# Substitutions in a nanobody directed at elongation factor 1-beta

The target was elongation factor 1-beta from a Thermoplasmatales archaeon: MGKVAIKFKLMPSDVSLNLESIKEQADKIMPHYAKIVKKEISPVAFGLKALFLTVVMPDQSPDEIVEKLEKIEGIESVTVEEVGLI

The starting binder was a 122-residue nanobody: QVQLVESGGGLVQAGGSLRLSCAASGSTSNILDMGWYRQAPGKQRELVAVIAFDGETTYADSVEGRSTISSDNAKNTVYLQLSSLKPEDTAVYYCNAIQYDEDRFPGGLDYWGQGTQVTVSS

Structure prediction before any mutation:
């Protein structure tokens, strides 16, 4: 069964947002067909950090996951950075 | 590293049943799929059944309707129940696991057990 890894970038709306707490919220909202396999907080520019999530899921649209992640309080935007076949 | 240990193989008469077990140990986080393959003498290793982390299962046509794969996540163990066994099911059965490789995007690591012999007599 073919699966893909997708790396999502979650941008906070405020530099003061505690991205560590967002990691746990991401686990709770993840649909059953998807598994978060890596979580990384990294600088992206000008004193701003983002949360990167690598998710393994079936080879299908990531739109449901993007929508769920965008609803997390304090998250301004969610973008797909990379997609790869496992 | 992940280590896989199979058990439950043996000699059984045609029409009988067996339950194979595969226990995973070691660094078992981010295991994506576990499953069973088999290899009969002179043949290539072939898929039997796979169960994914979300519970989705896949079966080879040759065992569909005669096999059930299941998992016990508390024990890091998967099971393969084989029924209505035929001499053609005689093979070494191998457990397989696919783990996400955090050091490589996109990365997967394959692990294999040593195998357990199933022999079906007529």
């Amino acid at each position: 069964m073919g699966k893909v890894a997708i790396k999502f970038k979650l941008m906070p709306s405020d530099v003061s947002l505690n991205l560590e707490s967002i990691k746990e919220q991401a686990d709770k909202i993840m649909p059953h067909y998807a598994k978060i396999v890596k979580k990384e907080i990294s600088p992206v520019a000008f004193g701003l950090k983002a949360l990167f999530l690598t998710v393994v899921m079936p080879d299908q649209s990531p739109d449901e996951i993007v929508e769920k992640l965008e609803k997390i309080e304090g998250i301004e935007s969610v973008t797909v950075e990379e997609v790869g076949l496992i | 590293q992940v280590q896989l240990v199979e058990s439950g193989g043996g000699l059984v008469q045609a029409g009988g049943s067996l339950r194979l077990s595969c226990a995973a140990s070691g660094s078992t986080s981010n295991i994506l799929d576990m499953g069973w393959y088999r290899q009969a003498p002179g043949k290539q290793r072939e898929l039997v059944a796979v169960i994914a982390f979300d519970g989705e299962t896949t079966y080879a046509d040759s065992v569909e309707g005669r096999s059930t794969i299941s998992s016990d996540n508390a024990k890091n163990t998967v099971y393969l129940q084989l029924s209505s066994l035929k001499p053609e099911d005689t093979a070494v059965y191998y457990c397989n696991a696919i783990q996400y490789d955090e050091d490589r995007f996109p990365g997967g690591l394959d692990y294999w057990g040593q195998g357990t012999q199933v022999t079906v007599s007529s």

Residues are numbered sequentially along each chain, not by an antibody scheme. Structures and effects on binding were all evaluated computationally, and none was measured.

The site lay across the target's strands and adjoining loops. In the starting binder, N30 of CDR1 touched target V37 and hydrogen-bonded to its backbone, while L32 rested on target V56 and I86. In CDR2, F53 met target K3, Y33, A34 and K35, and D54 met target H32. In CDR3, Y100 covered target V37, T54 and I86, and E102 formed a backbone hydrogen bond with target K38. Binder F105 lay against target A5, I6, K7, T54, E82 and V83, and P106 against target G84 and L85.

Each design was made from, and compared with, the working design, meaning the best obtained up to that point.

## F53L+E102D

With F53L+E102D in place, predicted binding was far weaker than for the starting design. The model could not place the variant reliably, so its contacts were unknown. Removing the ring that lay along target Y33 to K35 may have been costly, but shortening binder E102 could also have contributed.

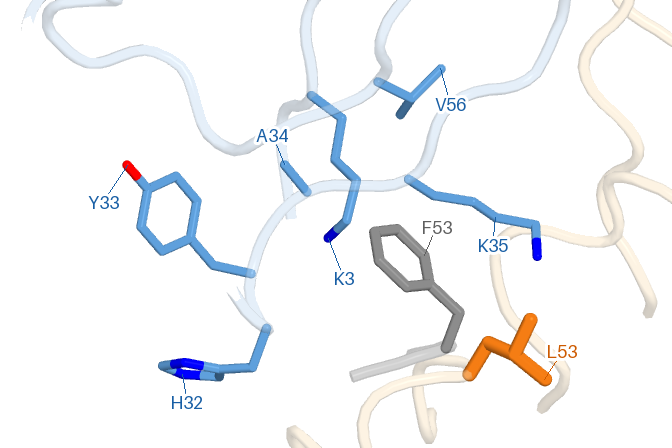
F53L laid onto the earlier pose near target K3, Y33, A34 and K35, with the old side chain gray, the new one orange and target residues blue. The close-ups each come from a single predicted structure, whose polar contacts are dashed; a bond that most other predictions lack is treated as absent in the text.

## L32F+Y100H

L32F+Y100H seemed to diminish predicted affinity sharply. Binder F32 kept target V56 but lost I86, while H100 exchanged target T54 for V56. Binder F53 also left target K3. The smaller, more polar histidine may have suited this largely nonpolar patch poorly, or the phenylalanine may have crowded it.

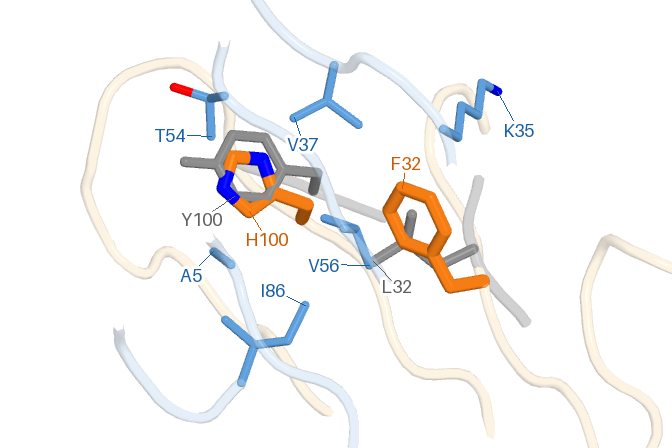
Y100H and L32F beside target V37, T54, V56 and I86.

## D33L

D33L made the binder a much poorer partner in the model. The aspartate had made no steady contact, and leucine only grazed target K3 and I86. Although new contacts appeared, including a salt bridge from binder D54 to target K3, binder F53, Y100 and E102 lost their contacts with target K3, I86 and K38, respectively. A greasy side chain beside the lysine may have unsettled the wider interface.

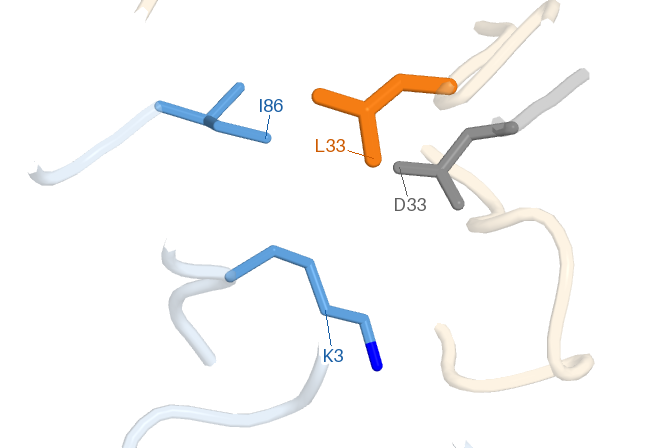
D33L near target K3 and I86.

## F105Y+G107F

The predicted effect of F105Y+G107F was weaker binding. Binder Y105 abandoned the broad patch around target A5 and V83 for G84 and L85. Binder F107 reached target G84 and formed a backbone hydrogen bond with L85, while E102 traded its hydrogen bond to target K38 for a salt bridge. These gains apparently did not repay the loss of the original ring's seat.

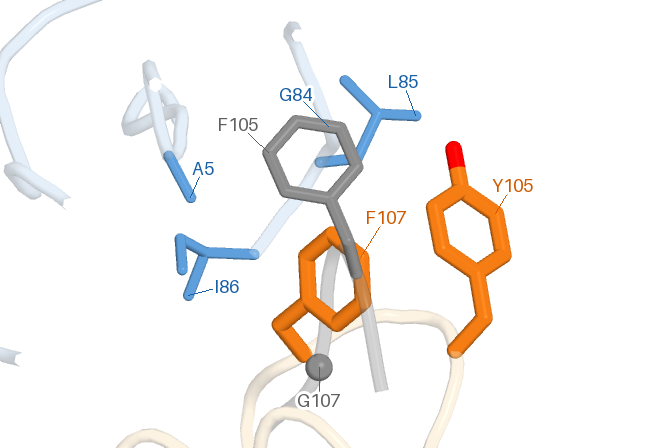
F105Y and G107F near target A5, G84, L85 and I86, with the old binder laid onto the new pose.

## Q99E+P106G

With Q99E+P106G in place, computed binding was stronger, and this became the working design. Binder position 99 made no steady contact before or after. Glycine at 106 gave up the proline's packing on target G84 and L85, only brushing A5, L85 and I86.

Elsewhere, binder S29 gained a backbone hydrogen bond to target K35, D33 reached target M1, and D54 formed a salt bridge with target K3. A more flexible CDR3 may have let the other loops settle, but neither substitution was tested alone.

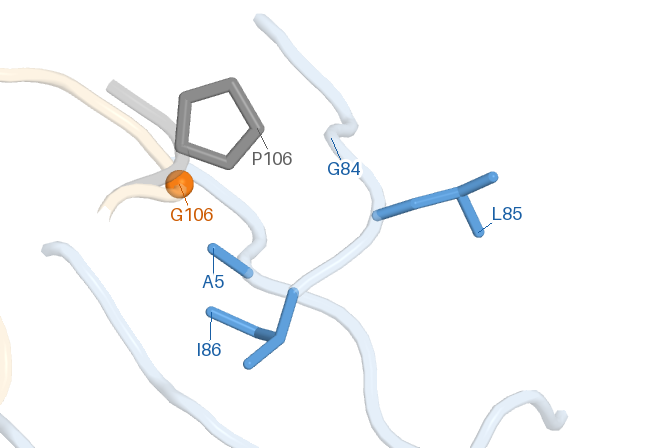
P106G beside target A5, G84, L85 and I86.

## L32I+F105D

L32I+F105D appeared to reduce modelled affinity greatly. Binder I32 still rested on target V56, whereas D105 retained none of the phenylalanine's contacts. A short carboxylate is ill suited to replacing a ring against nonpolar atoms, particularly near the acidic target E82, so F105D was the more plausible cause.

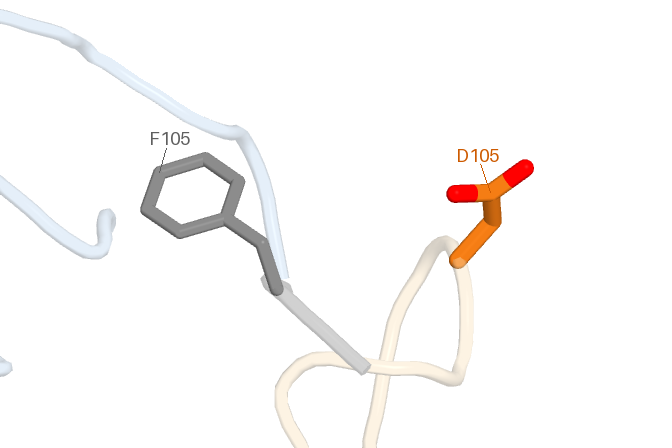
F105D, with the old binder laid onto the new pose and no target residue close enough to draw.

## G108V

G108V was predicted to make the nanobody bind better and was carried forward. Glycine had made no steady contact, valine just reached target I86, and binder D33 lost target M1. So light a touch hardly explained the gain, though the branched side chain may also have restrained CDR3.

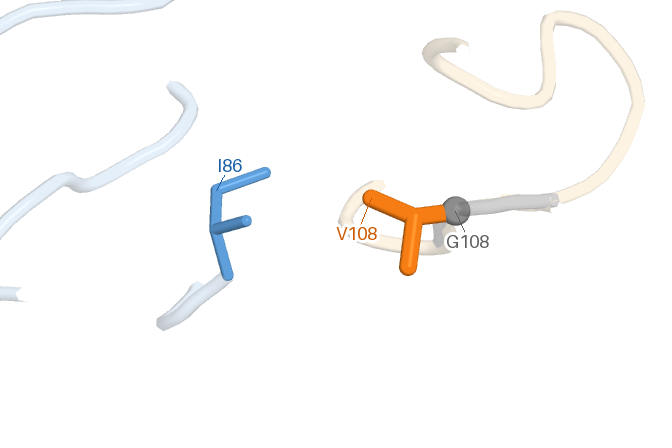
G108V beside target I86.

## S29K+Y100P

The expected effect of S29K+Y100P was much weaker binding. Binder K29 preserved the backbone hydrogen bond to target K35, but P100 kept only target V37, leaving T54, V56 and I86. Binder E102 lost its bond to target K38, and F105 lost target T54. Proline probably lacked the tyrosine's reach and may have distorted the loop.

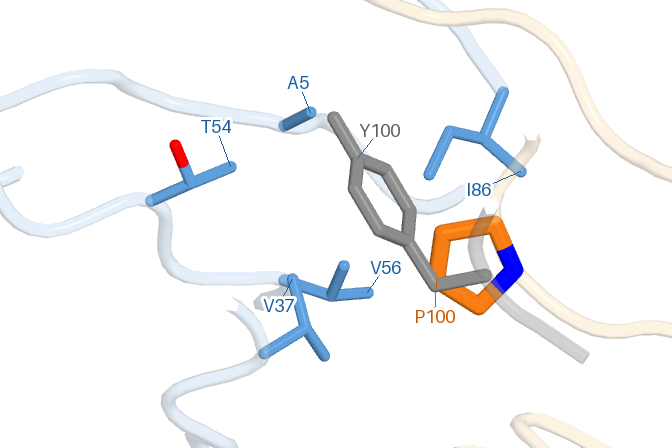
Y100P near target A5, V37, T54, V56 and I86.

## F53I

With F53I in place, predicted binding was far weaker than for the working design. The phenylalanine had spanned target K3, Y33, A34, K35 and V56, whereas isoleucine touched only K35. A salt bridge between binder E56 and target K3 also disappeared. Hydrophobicity alone thus seemed insufficient here: the surface appeared to call for a broad, flat ring, consistent with the earlier leucine variant.

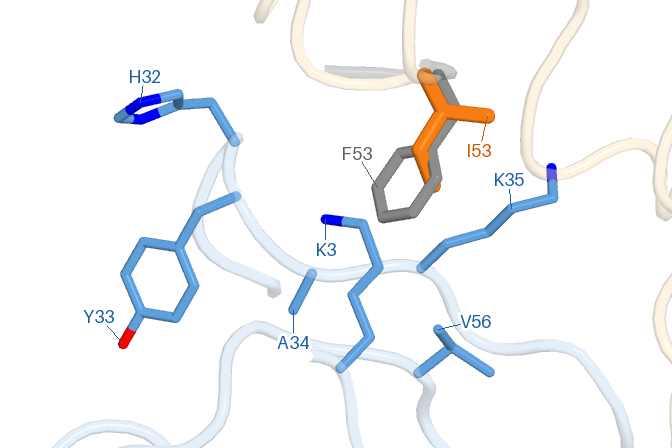
F53I among target K3, Y33, A34, K35 and V56.

## N30D+G106N

N30D+G106N seemed to lower computed affinity. Binder D30 lost the hydrogen bond to the backbone of target V37, perhaps because aspartate lacks the asparagine's amide donor. Binder N106 packed against target G84 and L85 and hydrogen-bonded to the L85 backbone, but Y100 withdrew from target T54 and V56. Added contact along this edge again accompanied losses nearer the centre.

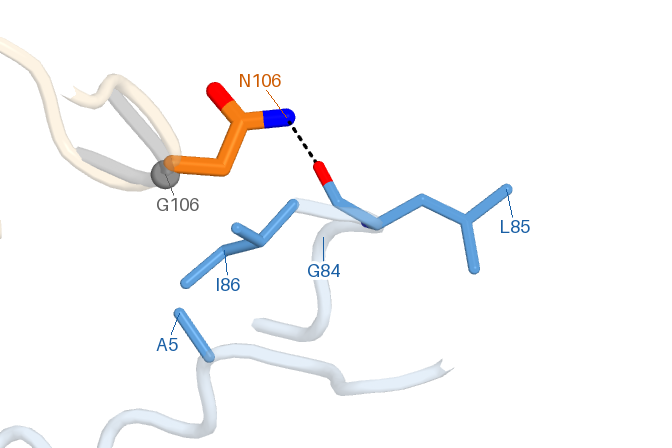
G106N beside target A5, G84, L85 and I86.

## N30G+I31M

N30G+I31M made the nanobody bind far worse in the prediction, and no dependable binding arrangement emerged. Glycine removed the side chain that had engaged target V37, while binder I31 had only skimmed target K35. The former change was the more obvious suspect, although a disturbed CDR1 conformation could have arisen from either.

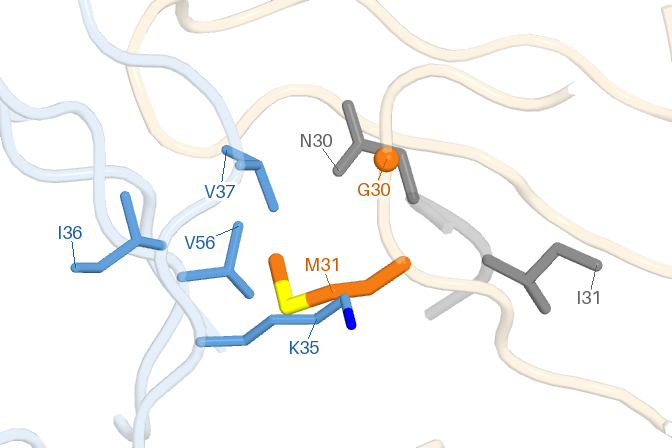
N30G and I31M laid onto the earlier pose near target K35, I36, V37 and V56.

## R104N

With R104N, binding was predicted to be neither stronger nor weaker, and the substitution was not retained. Neither side chain touched the target steadily, which suggested that the positive charge at this CDR3 position mattered little.

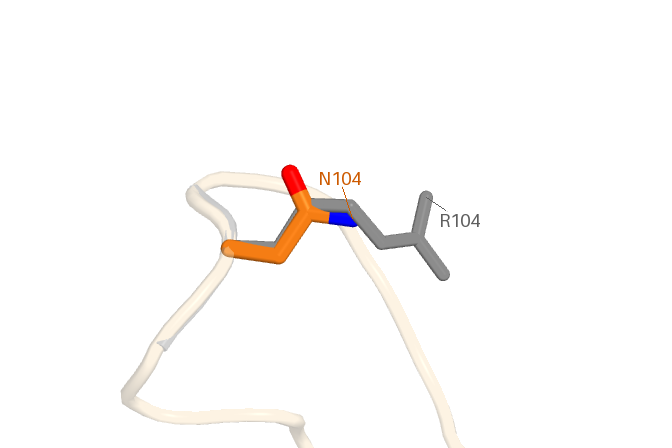
R104N, with no target residue close enough to draw.

## I31Q+Y100W

With I31Q+Y100W in place, modelled binding was far weaker, and the complex had no well-defined geometry. Tryptophan may have been too large for the tyrosine's place over target V37, T54, V56 and I86. However, both designs that altered binder I31 lost a reliable pose, so that residue may have supported CDR1 despite its slight target contact.

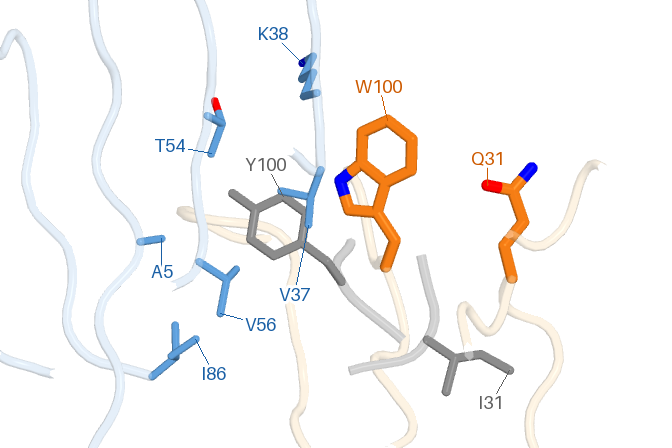
Y100W and I31Q, shown with target A5, V37, K38, T54, V56 and I86.

## Y100F

Y100F seemed to diminish predicted affinity. Phenylalanine kept all the tyrosine's packing partners and added target A5, but binder E102 lost its backbone hydrogen bond to target K38. Because only a hydroxyl had been removed, that group may have helped position CDR3, although no hydrogen bond from it to the target was seen.

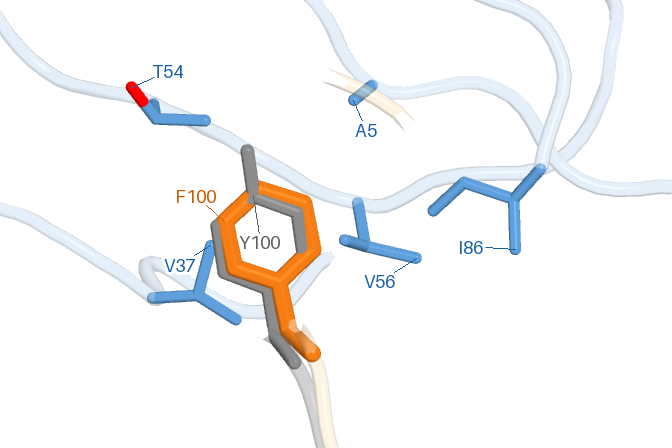
Y100F over target A5, V37, T54, V56 and I86.

## D54Y+T58D

D54Y+T58D improved the nanobody's computed binding, and the pair entered the working design. Binder Y54 replaced a salt bridge to target K3 with packing against K3, Y33 and P58, all of which offer nonpolar surface to a ring. Binder D33 now paired with target K3, as F53 and E56 left it, and binder V50 and A52 closed on target M1. Binder position 58 made no steady contact in either form, which pointed toward the tyrosine without isolating its effect.

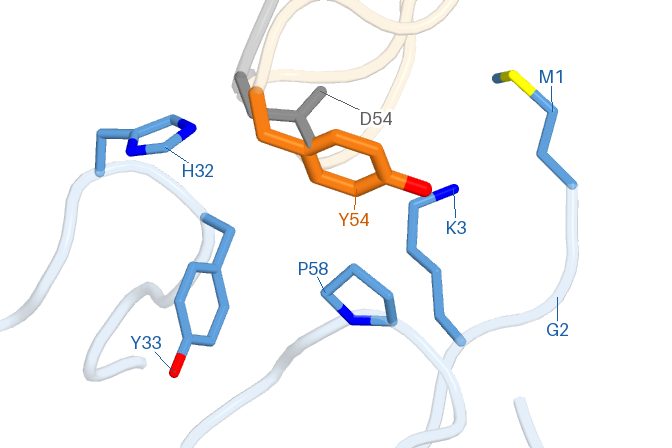
D54Y near target M1, K3, H32, Y33 and P58.

## N30L+Y54L

The modelled effect of N30L+Y54L was weaker binding. Binder L30 still touched target V37 but had no polar side chain to bond with its backbone. Binder L54 kept target Y33 and P58 but lost K3, while F53 regained K3 and lost target Y33 and A34. Either substitution could have accounted for the decline.

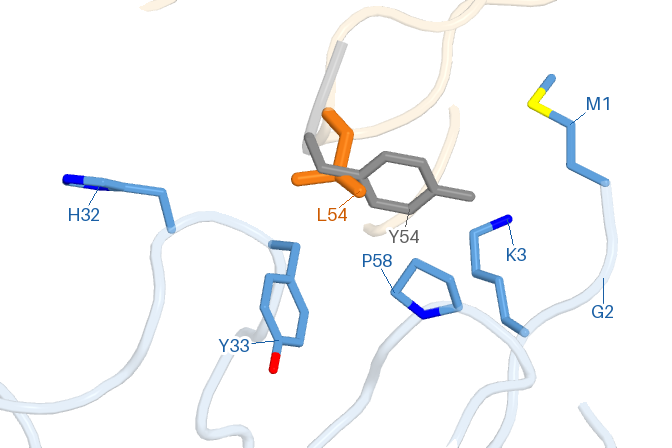
Y54L near target K3, H32, Y33 and P58.

## Y54Q

With Y54Q in place, expected binding was weaker than for the working design. Glutamine retained target Y33 but not K3 or P58, and binder V50 lost target M1. This single change supported the inference that the tyrosine ring filled the space better than a flexible polar chain.

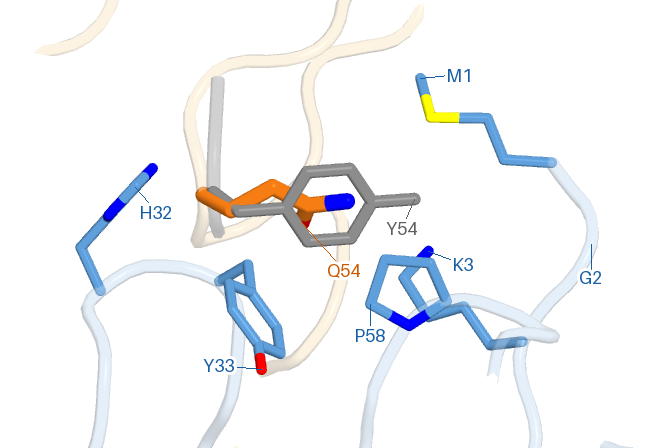
Y54Q near target M1, K3, Y33 and P58.

## I51V

I51V seemed to leave predicted affinity intact and was not adopted. Both side chains at this CDR2 position made only glancing contact with target M1, so the missing methyl group apparently mattered little.

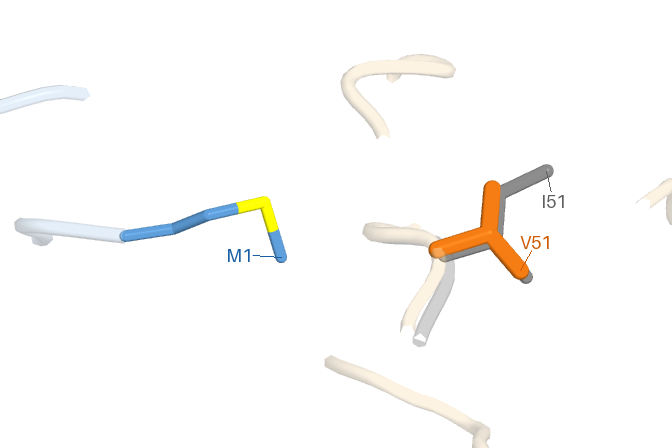
I51V near target M1.

## T57I+V108I

T57I+V108I made no appreciable difference to modelled binding, and the working design stood. As before, binder position 57 only brushed target M1 and position 108 only brushed target I86. Extra hydrophobic bulk at these margins brought no closer packing.

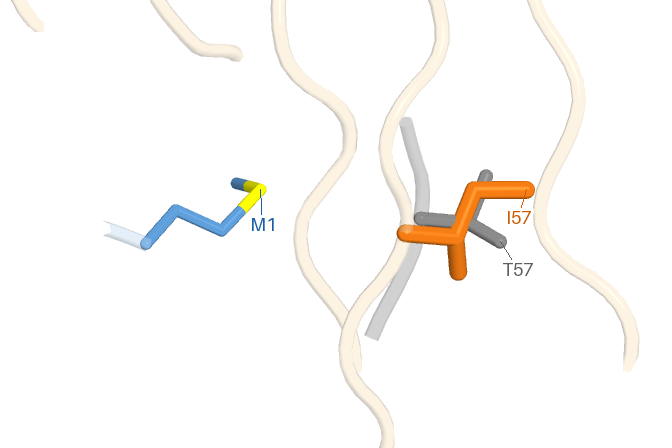
T57I near target M1.

## The final design

The best design combined D54Y+T58D+Q99E+P106G+G108V: QVQLVESGGGLVQAGGSLRLSCAASGSTSNILDMGWYRQAPGKQRELVAVIAFYGETDYADSVEGRSTISSDNAKNTVYLQLSSLKPEDTAVYYCNAIEYDEDRFGGVLDYWGQGTQVTVSS

It was predicted to bind far better than the starting nanobody, and its interface was modelled with confidence.

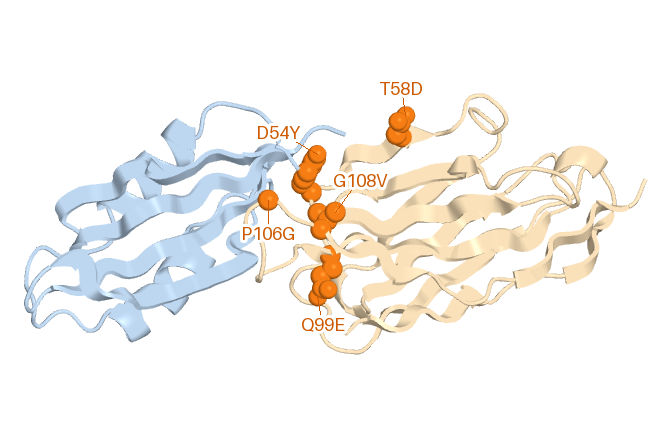
The final complex, with the target pale blue, the binder pale orange and side chains that differ from the start as orange spheres.

## What the target asked of a binder

The predictions favored aromatic side chains at four binder positions: F53 along target Y33 to K35 and V56; Y54 against target K3, Y33 and P58; Y100 over target V37, T54, V56 and I86; and F105 on the patch around target A5, K7 and V83. Single substitutions supported the first three, whereas F105 was changed only in pairs. Ring identity also mattered, since even phenylalanine fell short of tyrosine at 100.

Around these rings, the favored arrangement kept an amide at binder 30 for the backbone of target V37, an aspartate at 33 beside target K3, and backbone hydrogen bonds from binder S29 and E102 to target K35 and K38. Binder L32 rested on target V56, and V50, A52 and E56 surrounded target M1. In CDR3, glycine at 106 was favored together with E99, as was a branched nonpolar residue at 108. Binder positions 51, 57 and 104 tolerated the changes tried.

The predictions argued against replacing the rings with aliphatic or polar side chains, placing leucine at binder 33, altering N30 or I31, and gaining contact with target G84 and L85 at the expense of the central packing.